Side-chain changes in a minibinder against a putative phosphatase-like protein

The starting design is a 93-residue minibinder that lays its second and third helices across a patch made mostly of loops on a putative phosphatase-like protein from the TACK group.

Target sequence: MGDMAELCVKGVKIEVRHGSLLDLEVDAIVNPANSMLRMGGGVAGVIKRVGGEVIEREAVKHAPLPVGKAIATTAGRLKARYVIHSPTMETPGPTTREKVYKATYAALKLADEMGLRSIAFPGMGTGVGGLKPIEASEAMFEALVELLERGLRVERVVFVDLNERVVEAFREKLEELRGGLRE

Starting binder sequence: SLEEELLFYYRLGLGFKEKYKKIVKEYGPEELKEKIKELRAEIHHDVQKFKKIFLEMSPEQREKYKEVAFSMFDIADEYQQKLHDLRQELDAQ

Predicted structure:
């Protein structure tokens, strides 16, 4: 049957998946970082544990990195070519829709500037950052739509998470985007 | 001095472990949810103050205290994660 988990918009395939960010063969995966780029917990901690400490060693050379800026490092042992580190918080703790929007925008823009063909996002700000899945998904899709309108050259954007509530929020926003194209 | 102020907040950060242990030990589930919220806010506030001071330092001082800043963020990450996990456990009961 048809799969409602993907959509093409302006030459970009947008996918929603239930699964591990770390299993994807994409040019870059996104780390929802803090501004010192220490990778002690959450998604960042898992990326370091699986991909190797070299990822954190390269990242911290760019610290402090404010919300709204992104940098790329090696992906170490991960299947992706790069990790794009984009802070969702200045200090470990709560974040906001606006900060998640800025972090998503910065990561997409960096991938575009680097000439990458594919990028994958976990839920941004939904762990320690404290956003509800729908709040995070709304902010992330707002950033995506803004860049689609400006001419995003990335060919594939994947939204992926192990948390089913996050995946459902991504699917909801993808369907809203699909419906907006019909109108 | 900025150095004295920085190290003051760092010492507060070194205390987050004992504060965590105290609230887990002293409070039952109903009160613990509010204490988790309070401690998370306290950690966030103290690390924000630390970072503000760190950024006001000269480039030379920031290099000197770079490892202290990494340690402060590592401690904050750890206890914010522990508090998040604890709240998730309470919500599941």
């Amino acid at each position: 049957m048809g799969d409602m988990a993907e959509l093409c918009v302006k030459g970009v395939k947008i996918e929603v998946r239930h699964g591990s960010l770390l299993d994807l063969e994409v040019d870059a995966i996104v780390n929802p970082a803090n501004s010192m780029l220490r990778m002690g917990g959450g998604v960042a901690g898992v990326i370091k544990r699986v991909g190797g400490e070299v990822i954190e060693r390269e990242a911290v050379k760019h610290a402090p990195l404010p919300v709204g800026k992104a940098i790329a490092t090696t992906a170490g042992r991960l299947k992706a070519r790069y990790v794009i580190h984009s802070p969702t918080m200045e200090t470990p703790g709560p974040t906001t829709r606006e900060k998640v929007y800025k972090a998503t925008y910065a990561a997409l823009k960096l991938a575009d500037e680097m000439g990458l063909r594919s990028i994958a996002f976990p839920g941004m700000g939904t762990g320690v950052g404290g956003l509800k899945p729908i709040e995070a998904s709304e902010a992330m899709f707002e950033a995506l739509v803004e860049l689609l309108e400006r001419g995003l050259r990335v060919e594939r954007v994947v939204f992926v998470d192990l948390n089913e509530r996050v995946v459902e929020a991504f699917r909801e926003k993808l369907e809203e985007l699909r419906g907006g194209l019909r109108e | 001095s900025l150095e004295e102020e920085l190290l003051f907040y760092y010492r507060l950060g070194l205390g987050f472990k004992e504060k965590y242990k105290k609230i887990v030990k002293e409070y039952g589930p109903e009160e613990l949810k509010e204490k988790i919220k309070e401690l998370r806010a306290e950690i966030h506030h103290d690390v924000q103050k630390f970072k503000k001071i760190f950024l006001e330092m000269s480039p030379e001082q920031r290099e000197k205290y770079k490892e202290v800043a990494f340690s402060m963020f590592d401690i904050a990450d750890e206890y914010q994660q522990k508090l998040h996990d604890l709240r998730q456990e309470l919500d599941a009961q």

Binder helix 2 reaches from target Val128 past Thr91 to Pro64, while helix 3 covers target Met36, Arg38 and Pro92. All structures and binding outcomes here are computational estimates, and none has been measured. Each variant changes the binder and is compared with the template, the best design so far.

Would the binder bind better or worse after changing arginine 40 to phenylalanine and histidine 84 to serine? Worse, by prediction. Arg40's hydrogen bond to the backbone of target Val128 disappears, and Ser84 only grazes target Gly127, where His84 rested. Binder Lys51 and Gln80 also lose hydrogen bonds, so the cost may be spread across the interface.

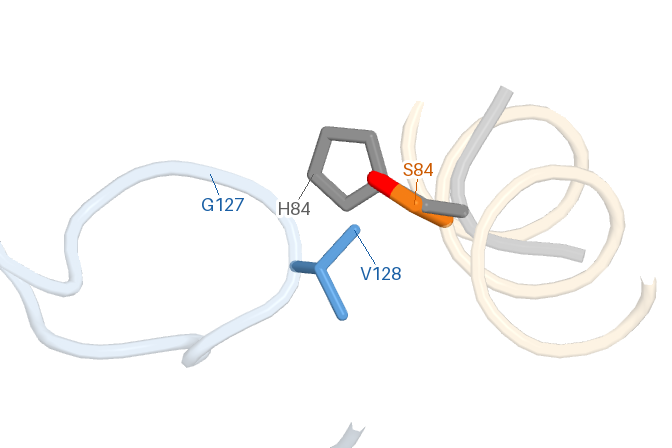
Histidine 84 to serine near target Gly127 and Val128, with the old side chain gray, the new one orange and target residues blue. Here and below, any dashes link polar atoms that lie close in one sampled model; the description keeps to bonds found in a majority of the models.

Does changing arginine 40 to methionine, phenylalanine 73 to tyrosine and aspartate 74 to serine help or hurt? It hurts predicted binding badly, leaving no reliable model of the complex. In the template, Phe73 lies against target Asn34, Met36, Thr91 and Pro92, and Asp74 forms a salt bridge with target Arg38. Burying a hydroxyl and removing that charge pair could both contribute.

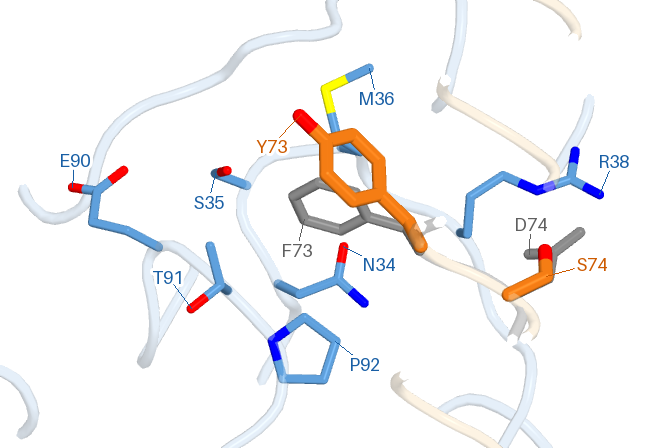
Phenylalanine 73 to tyrosine and aspartate 74 to serine, overlaid on the template's pose near target Met36, Arg38 and Pro92.

What happens to binding with leucine 55 to proline, aspartate 74 to serine and alanine 76 to valine? It is predicted to deteriorate sharply, and the binder's placement becomes uncertain. Proline may distort the helix where Leu55 meets target Pro64, serine gives up the salt bridge, and valine may crowd target Pro92.

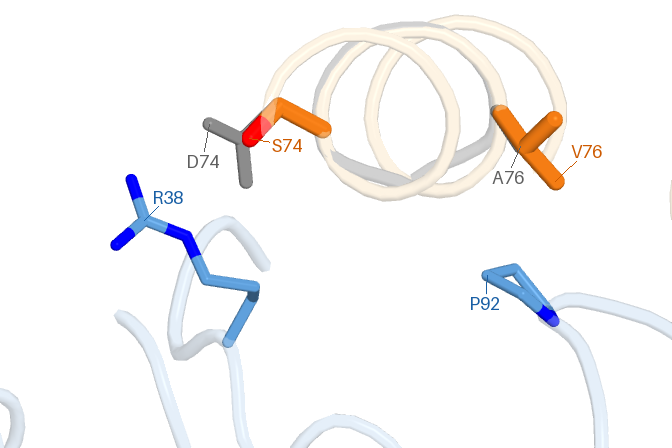
Aspartate 74 to serine and alanine 76 to valine, overlaid on the template's pose beside target Arg38 and Pro92.

Is there any binding benefit from histidine 44 to threonine and alanine 76 to phenylalanine? None; the pair is a large predicted liability, with no dependable pose. The template's His44 hydrogen-bonds to target Thr91, and its Ala76 sits against target Pro92. Either disturbance could be responsible.

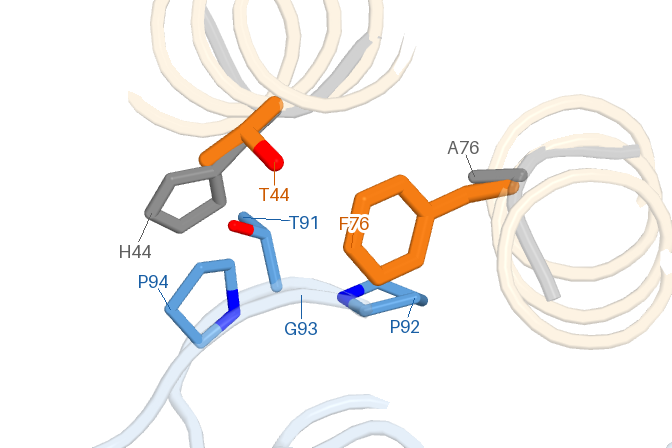
Histidine 44 to threonine and alanine 76 to phenylalanine, overlaid on the template's pose along target Thr91 to Pro94.

Is alanine 76 to tyrosine expected to increase affinity? No; a large decrease is expected. This change alone leaves the binder without a convincing placement. Alanine's methyl group fits against target Pro92, apparently with no room for a ring, which could also explain the preceding variant.

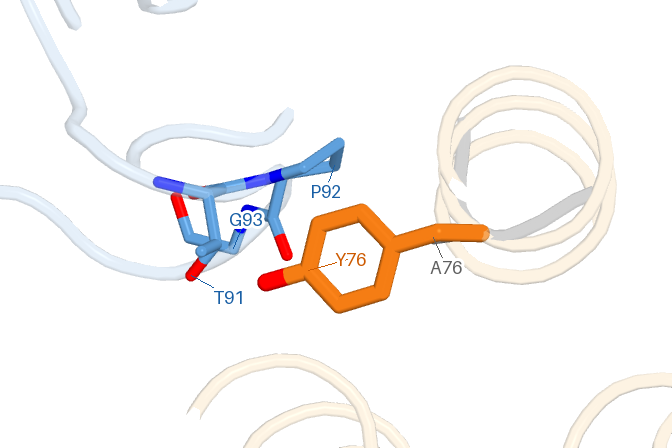
Alanine 76 to tyrosine, overlaid on the template's pose by target Thr91, Pro92 and Gly93.

Would binding be better or worse after phenylalanine 70 to glutamine and histidine 84 to tyrosine? Far worse in the prediction, which settles on no clear arrangement. Phe70 covers target Met36, Arg38 and Val60, whose nonpolar portions probably suit glutamine poorly. A larger ring beside target Gly127 may add to the damage.

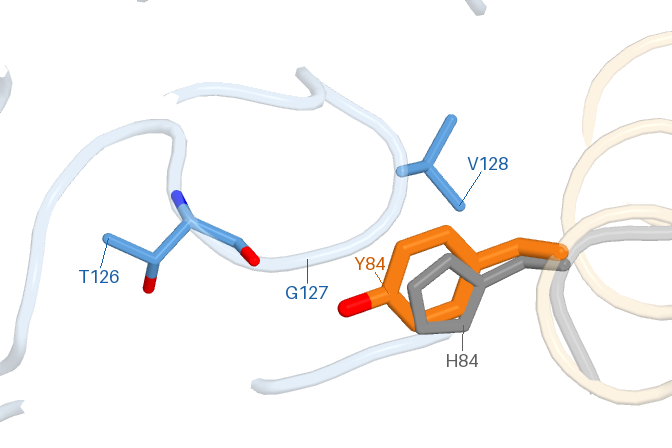
Histidine 84 to tyrosine, overlaid on the template's pose near target Thr126, Gly127 and Val128.

Does changing phenylalanine 70 to leucine and phenylalanine 73 to isoleucine help or hurt? It hurts modelled binding severely, and no trustworthy complex emerges. Both rings contact target Met36 in the template. Their replacements remain hydrophobic, suggesting that size or flat shape matters at one or both positions.

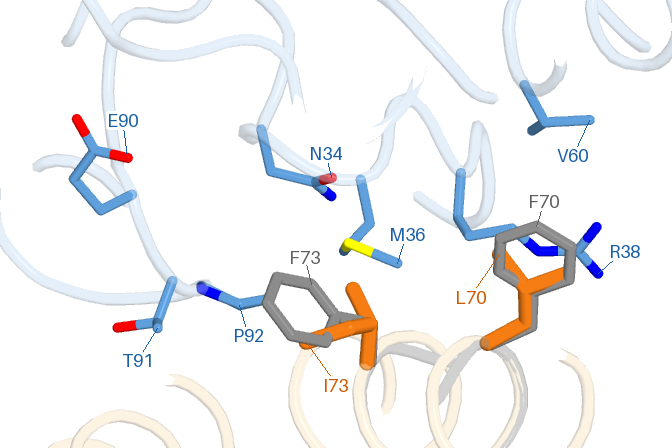
Phenylalanine 70 to leucine and phenylalanine 73 to isoleucine, overlaid on the template's pose around target Met36, Val60 and Pro92.

What happens when the binder carries histidine 44 to tyrosine and valine 47 to alanine? Predicted binding improves greatly, and this becomes the template. Tyr44 gives up histidine's hydrogen bond to target Thr91 but lies against target Gly93 as well as Pro94. Ala47 still touches target Thr91, now joined by binder Gln48. The helix may fit this loop better, though neither change can take sole credit.

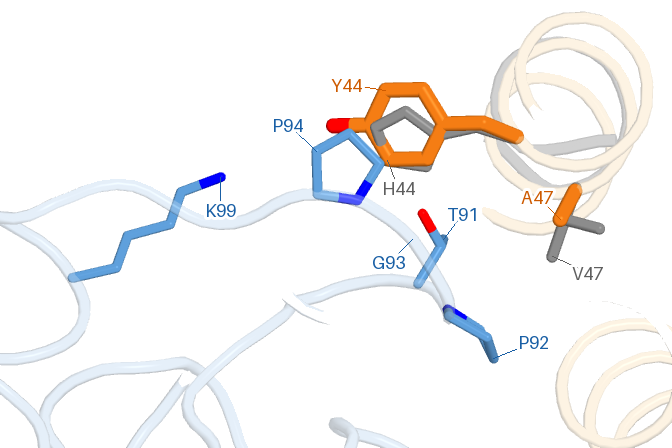
Histidine 44 to tyrosine and valine 47 to alanine beside target Thr91 to Pro94.

Is there any benefit from tyrosine 44 to threonine, alanine 47 to isoleucine and aspartate 77 to serine? Yes, a predicted benefit, and all three carry forward. Thr44 keeps contact with target Pro94, and Ile47 with target Thr91. Asp77 was hydrogen-bonded to the backbone of target Gly41; Ser77 instead nestles against target Gly40, still touching Pro92. Binder Phe73 also reaches target Arg38, so better packing may outweigh the lost bond.

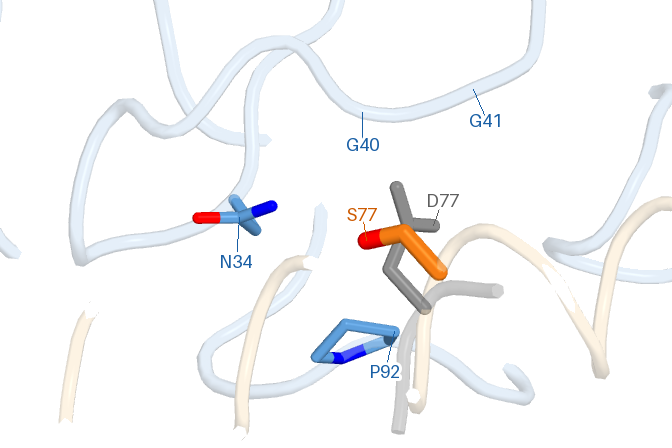
Aspartate 77 to serine among target Asn34, Gly40, Gly41 and Pro92.

Are phenylalanine 70 to isoleucine, glutamine 80 to arginine and glutamine 81 to threonine expected to raise affinity? No; a steep drop is expected, with the docking unresolved. The template's Gln80 and Gln81 hydrogen-bond to the target backbone at Pro92 and Gly42, respectively. Side chains of different reach may miss those partners, and Phe70's ring is lost too.

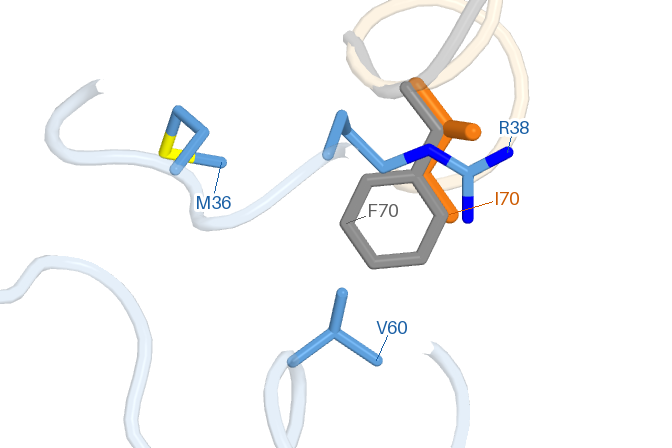
Phenylalanine 70 to isoleucine, overlaid on the template's pose against target Met36, Arg38 and Val60.

Would the binder bind better or worse after lysine 51 to tyrosine? Better, by prediction, and Tyr51 joins the template. Lysine offered a hydrogen bond to target Ser35 and a salt bridge with target Glu90. Tyrosine instead spreads over target Ser35, Met36, Pro64, Glu90 and Thr91, while binder Phe54 gains contact with Met36. Broad packing seems worth more here than the charge pair.

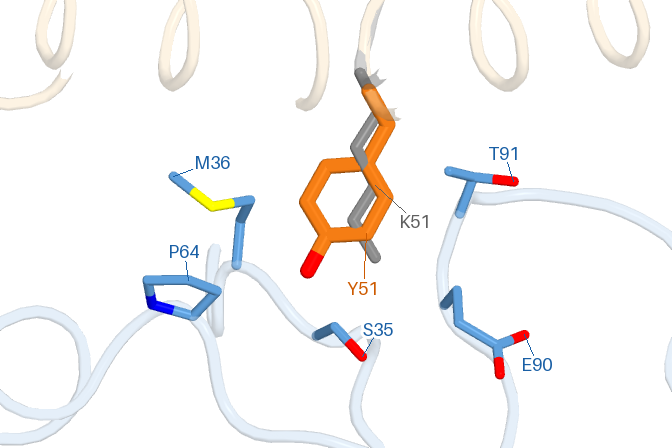
Lysine 51 to tyrosine among target Ser35, Met36, Pro64, Glu90 and Thr91.

Does changing arginine 40 to isoleucine, glutamine 48 to arginine and tyrosine 51 to lysine help or hurt? It hurts computed binding greatly, leaving no credible pose. Tyr51's broad contact goes, as does Arg40's hydrogen-bonding group. Earlier templates dock with Lys51, so the other changes probably contribute, perhaps through crowding near target Thr91.

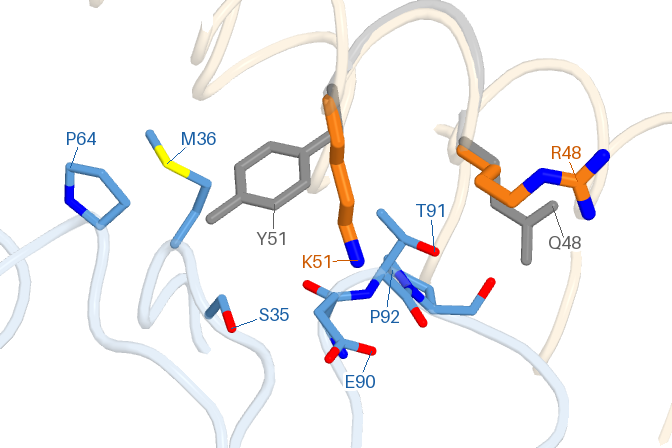
Tyrosine 51 to lysine and glutamine 48 to arginine, overlaid on the template's pose near target Ser35, Glu90 and Thr91.

What happens with glutamine 48 to methionine, phenylalanine 70 to methionine and aspartate 74 to leucine? Binding is predicted to deteriorate. Met48, like glutamine, only brushes target Thr91. Met70 retains the ring's partners and adds a backbone hydrogen bond to target Arg38, but Leu74 merely leans on that arginine. Losing the salt bridge, the ring or both is the likely cost.

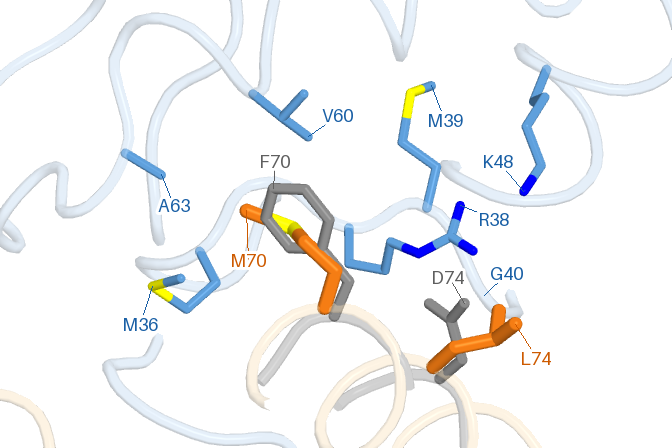
Phenylalanine 70 to methionine and aspartate 74 to leucine near target Met36, Arg38 and Val60.

Is there any benefit from threonine 44 to valine, phenylalanine 73 to leucine and serine 77 to leucine? None; together they are a major predicted liability. Val44 only skims the target loop around Pro94, Leu73 misses target Asn34 and Thr91, and Leu77 exchanges target Gly40 for Arg38. Binder Tyr51 also loses target Ser35, suggesting a poorer fit across the center.

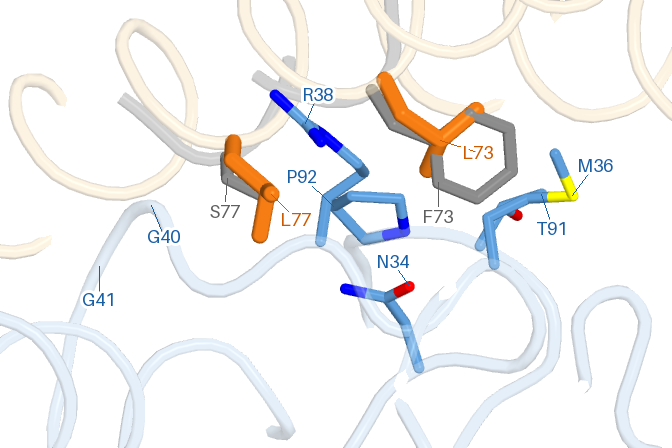
Phenylalanine 73 to leucine and serine 77 to leucine near target Asn34, Arg38, Gly40 and Pro92.

Is threonine 44 to phenylalanine expected to increase affinity? No; essentially no change is expected, and the template keeps Thr44. The ring touches target Gly93 in addition to Pro94 without evident gain, so this position seems tolerant of size.

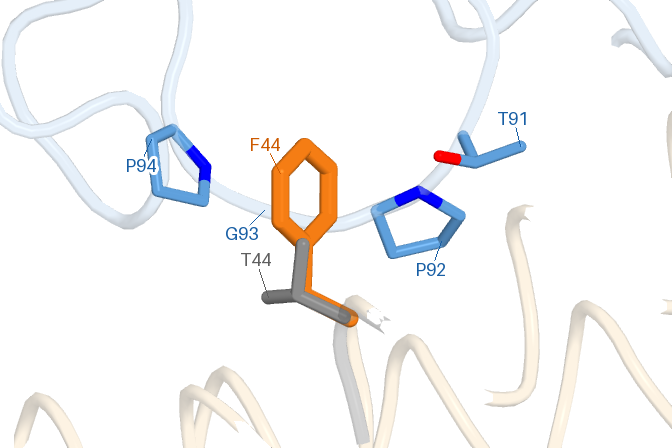
Threonine 44 to phenylalanine beside target Gly93 and Pro94.

Would binding be better or worse after lysine 25 to glutamate and arginine 40 to serine? Neither; it is predicted to be similar, and the template stands. Position 25, on binder helix 1, makes no lasting target contact either way. Ser40 drops the hydrogen bond to target Val128, which therefore looks dispensable.

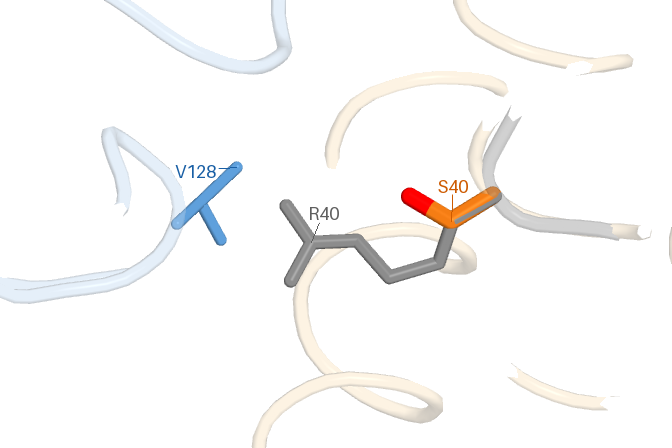
Arginine 40 to serine near target Val128.

Does changing arginine 40 to leucine, threonine 44 to isoleucine and aspartate 74 to threonine help or hurt? It hurts predicted binding heavily. Leu40 loses target Val128, Ile44 keeps target Pro94, and Thr74 replaces the salt bridge to target Arg38 with a hydrogen bond. Binder Ala76 and Gln81 also lose their packing against target Pro92 and Val128, respectively. The missing negative charge is a plausible cause, but it is not isolated.

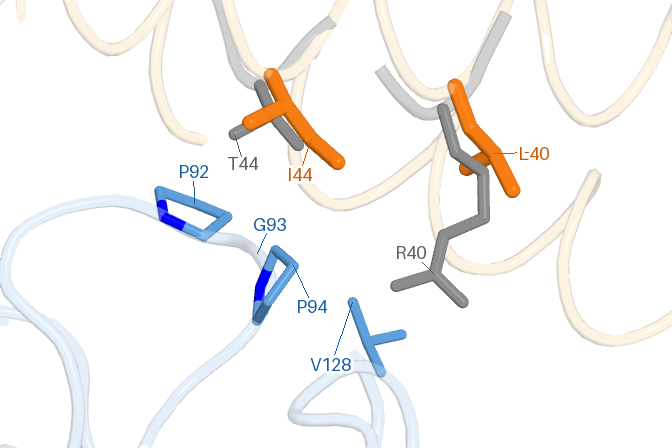
Threonine 44 to isoleucine and arginine 40 to leucine near target Pro94 and Val128.

What happens when the binder carries tyrosine 51 to isoleucine and phenylalanine 70 to valine? Modelled binding deteriorates sharply. Ile51 retains only target Thr91, and Val70 scarcely reaches target Arg38. Binder Phe54 and Leu55 lose target Met36 and Pro64, respectively. These shorter, branched side chains apparently cannot fill the space the rings occupy.

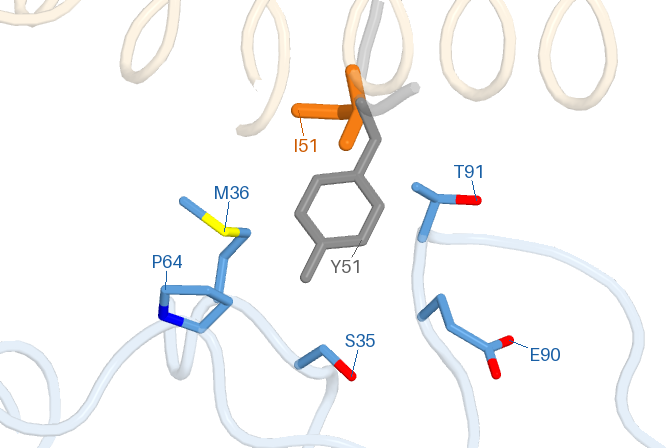
Tyrosine 51 to isoleucine among target Ser35, Met36, Pro64, Glu90 and Thr91.

The best design overall differs from the start by histidine 44 to threonine, valine 47 to isoleucine, lysine 51 to tyrosine and aspartate 77 to serine. Its interface is confidently modelled, and its predicted binding is far better than the starting design's.

Final binder sequence: SLEEELLFYYRLGLGFKEKYKKIVKEYGPEELKEKIKELRAEITHDIQKFYKIFLEMSPEQREKYKEVAFSMFDIASEYQQKLHDLRQELDAQ

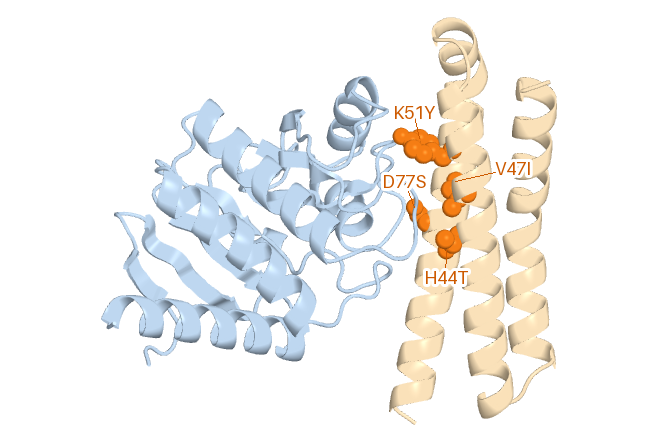
The final complex, with the target pale blue, the binder pale orange and side chains that differ from the start as orange spheres.

The predictions favor aromatic rings around target Met36, supplied by binder Tyr51, Phe70 and Phe73. They also favor small side chains against target Pro92, namely binder Ala76 and Ser77, and a negative charge at binder position 74 facing target Arg38. The evidence is cleanest for Tyr51 and Ala76, since the other preferences rest on combined changes.

Around that core, the favored design sets Ile47 against target Thr91 and Leu55 against target Pro64, while its Gln80 and Gln81 hydrogen-bond to the target backbone. Binder position 44 accepts threonine or phenylalanine, and position 40 accepts serine, although every combination with a hydrophobic residue at 40 fares worse. The predictions argue against adding bulk at binder position 76, replacing the rings with aliphatic or polar side chains, and neutralizing Asp74.